A protein surface that mixes charged and oily groups poses a double problem. Its partner must cover the nonpolar patches while giving each buried charge or backbone group a replacement for the water it loses. The surface in this case belonged to a RelE/ParE family toxin of a type II toxin-antitoxin system from a Chloroflexia bacterium, and the binder was a 115-residue nanobody. All structures and changes in binding were predicted, and none was measured.

The target sequence was: MQSNIRLIITPDAETDIRDILRYTQEQWGRPQRNAYFAVLKQAARRIQSFPEIGRERESGVREYALRHHVVLYRFEGDTVSILRVMHPRRLRD

The starting nanobody was: QVQLQESGGGLVQAGGSLRLSCAASGSISDDSIMTWYRQAPGKQREWVATMLNDDRTNYASSVEGRFTLSRDNAKNTVYLQMNSLKPEDTAVYYCNLQDDPDEYWGQGTQVTVSS

Modelled complex:
Amino acid sequence: MQSNIRLIITPDAETDIRDILRYTQEQWGRPQRNAYFAVLKQAARRIQSFPEIGRERESGVREYALRHHVVLYRFEGDTVSILRVMHPRRLRD
Amino acid sequence: QVQLQESGGGLVQAGGSLRLSCAASGSISDDSIMTWYRQAPGKQREWVATMLNDDRTNYASSVEGRFTLSRDNAKNTVYLQMNSLKPEDTAVYYCNLQDDPDEYWGQGTQVTVSS
Repeated sequence: MQSNIRLIITPDAETDIRDILRYTQEQWGRPQRNAYFAVLKQAARRIQSFPEIGRERESGVREYALRHHVVLYRFEGDTVSILRVMHPRRLRD
Repeated sequence: QVQLQESGGGLVQAGGSLRLSCAASGSISDDSIMTWYRQAPGKQREWVATMLNDDRTNYASSVEGRFTLSRDNAKNTVYLQMNSLKPEDTAVYYCNLQDDPDEYWGQGTQVTVSS
């Protein structure tokens, strides 16, 4: 099947997302978990649509910031690979 | 609840400059993210630049070095300074505010760059 930009979620990123959603549900309940999952899905689609939207950290790896997390991804050729979803290194109080 | 208003568009000759504003009305968090997009007639919407909540900025390769973002927190306004404008910069420019889980779009401001 032909595609302009492929989107791949790596096993590490899948684990990150599952852990985030589990924590969110434990702290704030299922509705908040579902709302945040929608935010993460929209972030992935936005990166797929605009692969250069993330700030370049190092050659080939980019950082797309969300309010509570950072999405690390690689864009090479016609493929976006979501590598990690992690808390920002510095949290604002 | 939040409304975005772009302004500052207009007609300018190639090589000229314009400053776009995106003013937010209403209550937004200090963690919000402001992004500029543009859309030329017959083309897909294109990402232009993003202002992160810590004032870090990121630019599309097509505008880097020519466009600069800045912010006035007292006015809840983000500015896009566009220098060395080219005819290919002609588009409707839209601002987007991401204040998760909420997202807001302005209605756009026209920028036309003539030769």

Residues are numbered sequentially along each chain, without an antibody numbering scheme. The site spanned a target helix bearing V39, Q42 and R46, strands bearing R55 and E63 to A65, and loops bearing F50, E52 to G54, L66 and R67. In the starting model, the binder's framework residues Y37 and W47 lay against the target's F50, while its three complementarity-determining regions (CDRs) supplied largely polar contacts. Each candidate was made from the running best and compared with it.

The first candidate changed Q to E at position 98, in CDR3. With this substitution applied, predicted binding was greatly reduced. The binder's Q98 had hydrogen-bonded to the target's R46 and Y64, whereas the variant could not be placed reliably. Glutamate keeps glutamine's shape but cannot donate a hydrogen bond and costs more to strip of water, which may have outweighed its attraction to arginine in this setting.

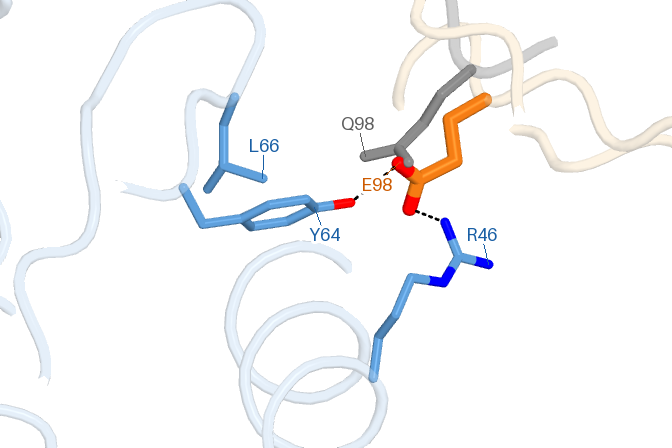
Q to E at position 98, with the old side chain in gray, the new one in orange and the target's R46, Y64 and L66 in blue. In every panel, a dashed line is a polar contact in that particular model; only those that persist from model to model count as bonds in the text.

Carrying Q to Y at position 98, the nanobody was predicted to be a far weaker binder than the running best. No dependable model of the complex emerged. A rigid aromatic ring probably could not reproduce the amide's bonds to the target's R46 and Y64.

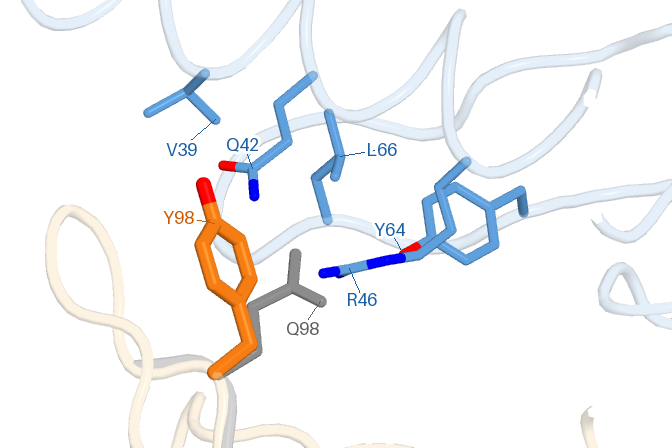
Q to Y at position 98, laid onto the earlier design's pose, near the target's V39, Q42, R46, Y64 and L66.

In CDR2, R to L at position 56 severely hindered predicted binding. The binder's arginine had rested against the target's R55, despite their like charges, and formed a salt bridge with E63. Leucine left the binding geometry unresolved, suggesting that the salt bridge was worth more than any relief from repulsion.

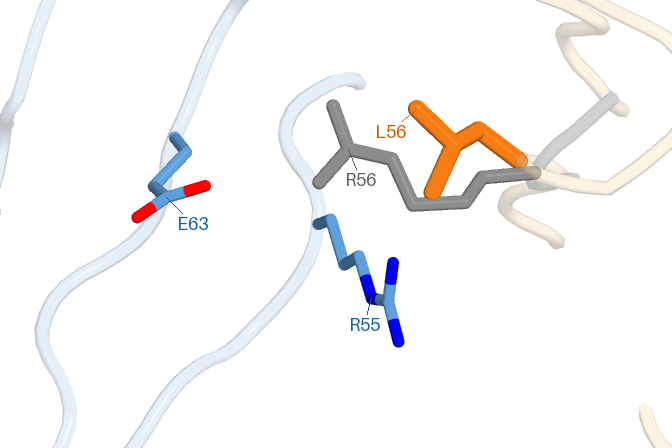
R to L at position 56, beside the target's R55 and E63.

The binder was next modified through I to L at position 33, in CDR1, and its computed affinity fell. Isoleucine had touched the target's L66, but its isomer gave no trustworthy arrangement. Since the two differ in where they branch, shape may have mattered here as well as hydrophobicity.

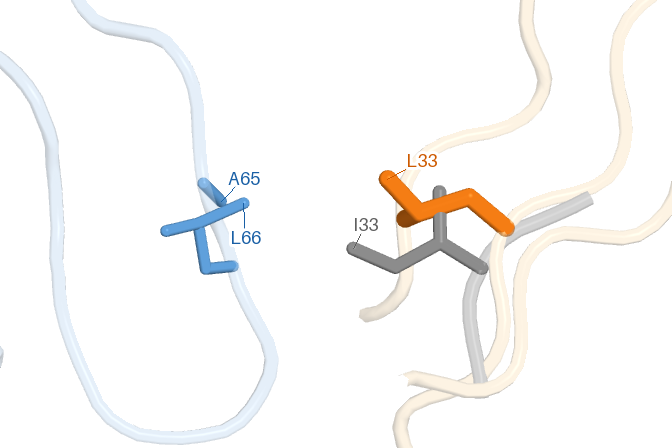
I to L at position 33, beside the target's A65 and L66.

With V in place of Q at position 98, binding was predicted to be reduced. The complex was again poorly defined. Valine is short and nonpolar, so its side chain could replace neither the bond to the target's R46 nor that to Y64.

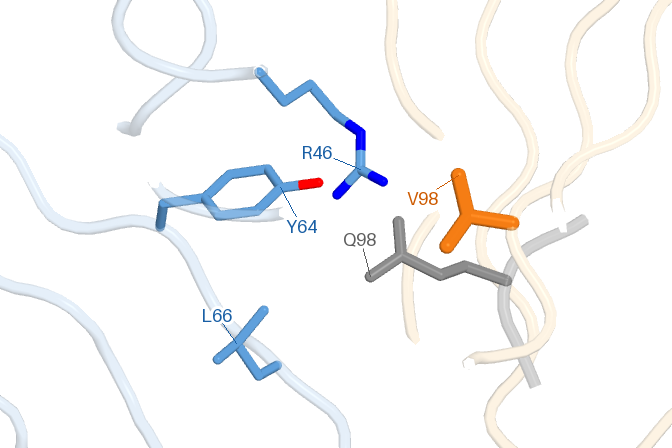
Q to V at position 98, near the target's R46, Y64 and L66.

Carrying D to T at position 54, in CDR2, the nanobody was expected to bind about as well as the running best. Neither side chain kept any lasting contact with the target, which plausibly explained the indifference. The substitution was not retained.

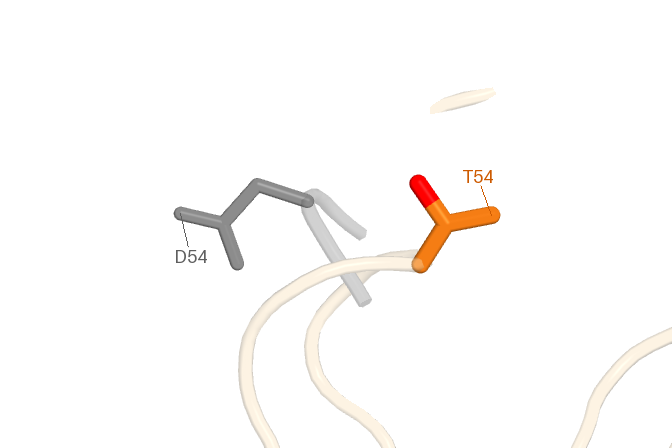
D to T at position 54, with the old binder laid onto the new pose and no target residue near enough to draw.

Together, D to E at position 31 and N to D at position 58 greatly hindered predicted binding. In CDR1, D31 had formed a salt bridge with the target's R67. In CDR2, N58 had lain against R55 and hydrogen-bonded to the backbone of E52, I53 and G54. The variant found no convincing placement. A carboxylate cannot donate to backbone carbonyls, and a longer acid might have misaligned the salt bridge, but the two effects could not be separated.

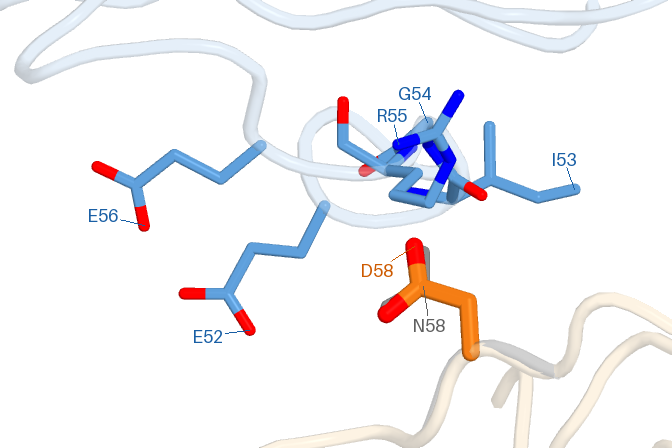
N to D at position 58, laid onto the earlier design's pose, near the target's E52, I53, G54 and R55.

When the binder was modified through D to R at position 100, in CDR3, its computed affinity fell steeply. D100 had nestled against the target's V39 and R67, with backbone hydrogen bonds linking it to the latter. Arginine gave no reliable complex, probably because it brought both bulk and positive charge next to R67.

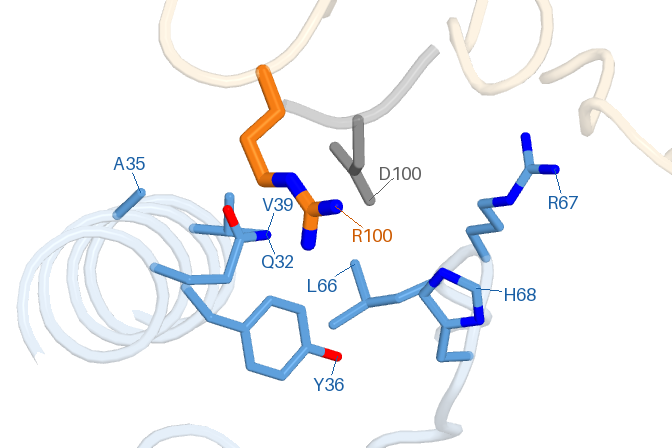
D to R at position 100, among target residues including V39, L66, R67 and H68.

With T to G at position 35 and E to D at position 103 applied together, predicted binding was enhanced. Position 35, in CDR1, had no persistent target contact before or after. In CDR3, the shorter acid kept the salt bridge to the target's R46 and lost a hydrogen bond to Q42, while the binder's N96 gained a hydrogen bond to R46. The pair may have let CDR3 settle more closely around that arginine, though neither substitution could be credited alone. This candidate became the running best.

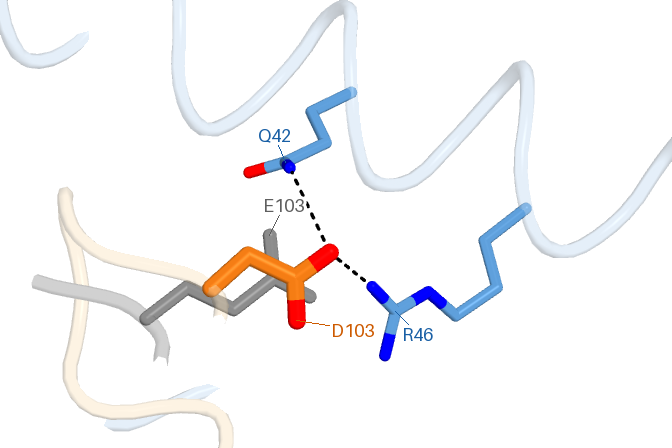
E to D at position 103, beside the target's Q42 and R46.

Carrying S to F at position 29 and N to I at position 58, the nanobody was predicted to be a far weaker binder than the running best. S29, in CDR1, had only grazed the target's R67, while N58 had bonded to the backbone of I53 and leaned on R55. The variant's position on the target was uncertain. Both unfavorable pairs had removed the amide at 58, which cast suspicion on that loss, although the added bulk at 29 could also have been responsible.

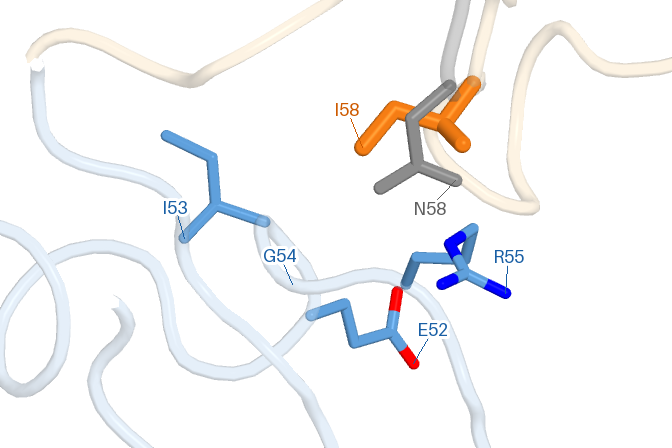
N to I at position 58, near the target's E52, I53, G54 and R55.

For this running best, Q to E at position 98 hindered predicted binding. This time the complex could be modelled: glutamate kept the hydrogen bond to the target's Y64 but exchanged R46 for Q42. An acid with only neutral partners was presumably poorly repaid for shedding its water.

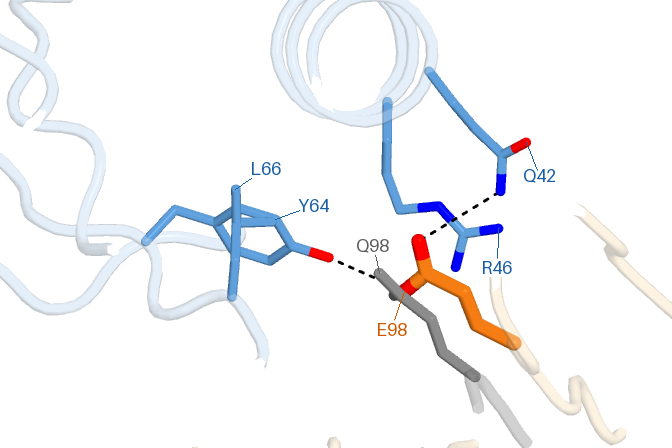
Q to E at position 98, near the target's Q42, R46, Y64 and L66.

The binder was then modified through L to F at position 52, in CDR2, and its computed affinity rose. Leucine had touched the target's A65 in the starting design but made no consistent contact in the running best. Phenylalanine reached Y64, and its larger, flat ring likely covered surface that leucine had left open. The substitution was carried forward.

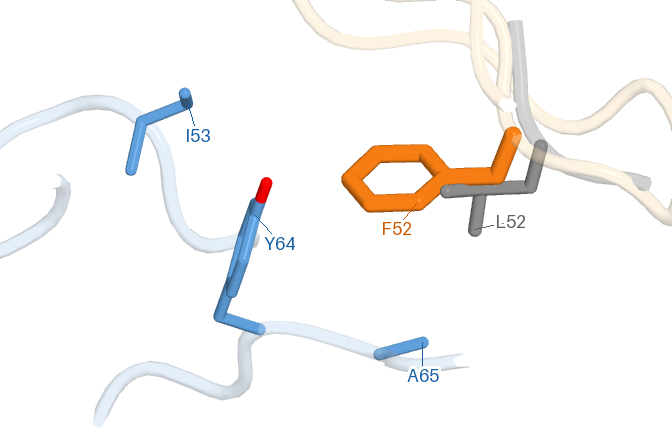
L to F at position 52, near the target's I53, Y64 and A65.

With Q to E at position 98 applied to this new running best, predicted binding was reduced. Glutamate kept the hydrogen bond to the target's Y64 and now lay against R46 in a salt bridge, while the binder's S29 lost a hydrogen bond to R67. The local contacts did not explain the decline, though the distant loss or the cost of burying a charge may have contributed.

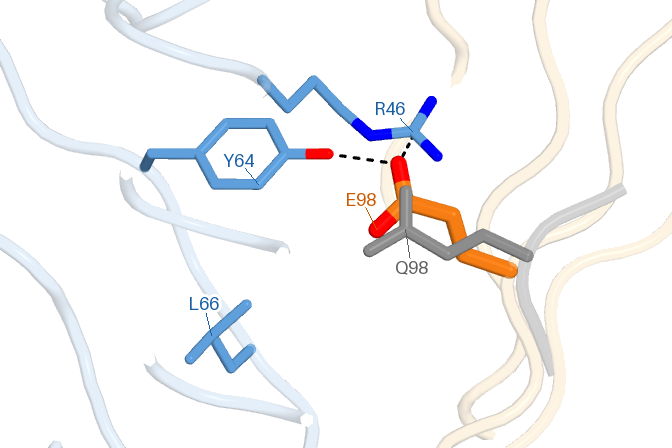
Q to E at position 98, beside the target's R46, Y64 and L66.

Carrying D to R at position 103, the nanobody was expected to be a much weaker binder than the running best. In that design's model, D103 had paired with the target's R46 and also hydrogen-bonded to Q42. The variant gave no credible complex, as might be expected when a salt bridge is replaced by facing positive charges.

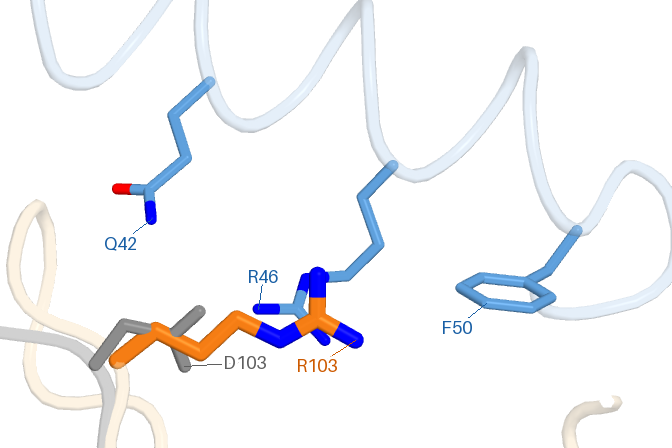
D to R at position 103, laid onto the earlier design's pose, near the target's Q42, R46 and F50.

For this binder, D to G at position 100 helped predicted binding. Aspartate had pressed against the target's V39 and bonded through its backbone to R67, whereas glycine merely brushed V39 and Q42. Elsewhere, the binder's S29 and D99 lost their bonds to R67, and D103 lost its bond to Q42, but I33 came to rest on the target's Y64 and framework Q44 on its Q2. Removing the side chain may have allowed the nanobody to reseat, a reading consistent with the poor result for bulky arginine here. This candidate became the running best.

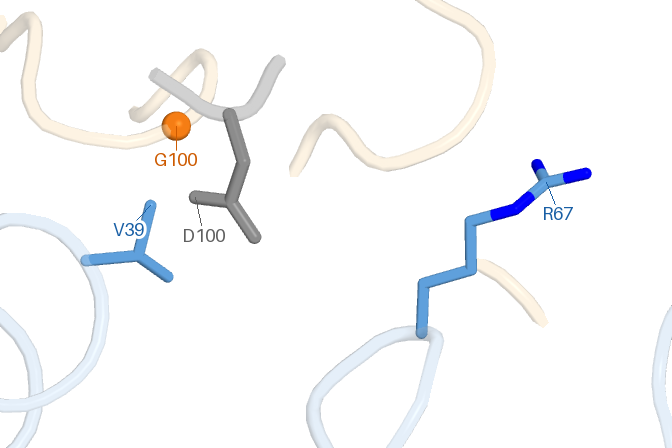
D to G at position 100, near the target's V39 and R67.

When the binder was modified through D to V at position 103, its computed affinity fell sharply. Valine touched the target's Q42 but forfeited the salt bridge to R46, and the binder's Q44 parted from Q2. Together with the arginine result, this pointed to a need for negative charge at 103.

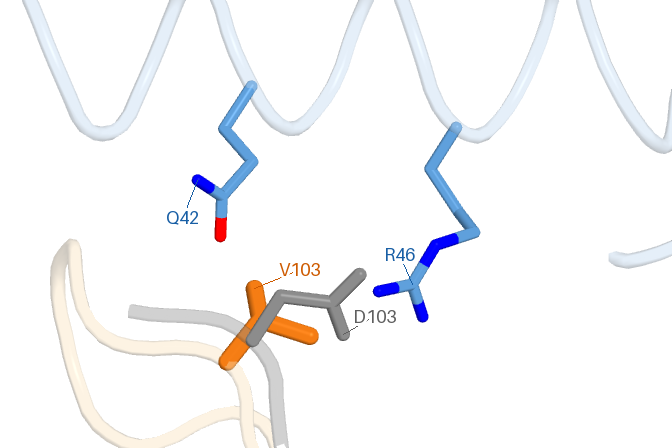
D to V at position 103, beside the target's Q42 and R46.

With Q to E at position 98 applied to the design containing G100, predicted binding was roughly maintained. Glutamine had lain against the target's R46 and hydrogen-bonded to it, while glutamate formed a salt bridge there and added a bond to Y64. Those gains perhaps only balanced the cost of desolvation, which might have eased once the nearby acid at 100 was gone. Glutamine was kept.

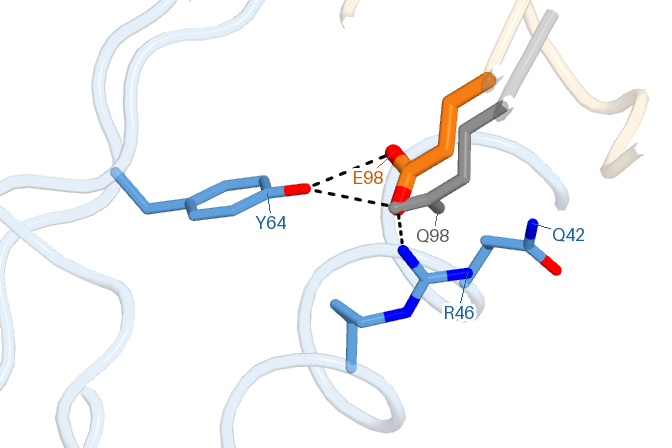
Q to E at position 98, near the target's Q42, R46 and Y64.

The best design overall combined T to G at position 35, L to F at position 52, D to G at position 100 and E to D at position 103. It was predicted to bind far better than the starting nanobody, although its modelled interface was only moderately certain.

Its sequence was: QVQLQESGGGLVQAGGSLRLSCAASGSISDDSIMGWYRQAPGKQREWVATMFNDDRTNYASSVEGRFTLSRDNAKNTVYLQMNSLKPEDTAVYYCNLQDGPDDYWGQGTQVTVSS

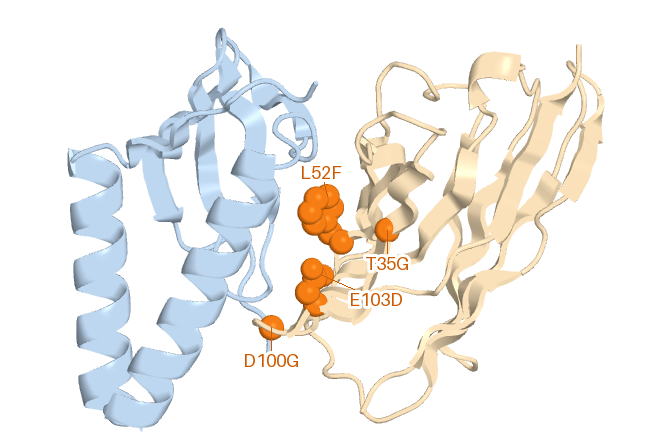
The whole final complex, with the target in pale blue, the binder in pale orange and the side chains that differ from the start as orange spheres.

The predictions favored a binder that surrounded the target's R46 with an acid at 103 and neutral hydrogen-bonding groups at Y37, N96 and Q98. They favored an aromatic ring at 52 and isoleucine at 33 against the target's Y64, and arginine at 56 paired with E63. The amide of N58 along the target's E52 to G54 backbone seemed worth preserving, though it was never changed alone. Framework Y37 and W47 covered the target's F50 but went untested. Glycine was preferred at 100, even at the price of some bonds to R67, and glycine at 35 was supported only alongside D103.

The predictions argued against arginine at 100 or 103, and against nonpolar replacements at 56, 98 or 103. Glutamate at 98 never improved on glutamine, even when it formed a salt bridge, so a nearby opposite charge was not in itself a reason to add an acid.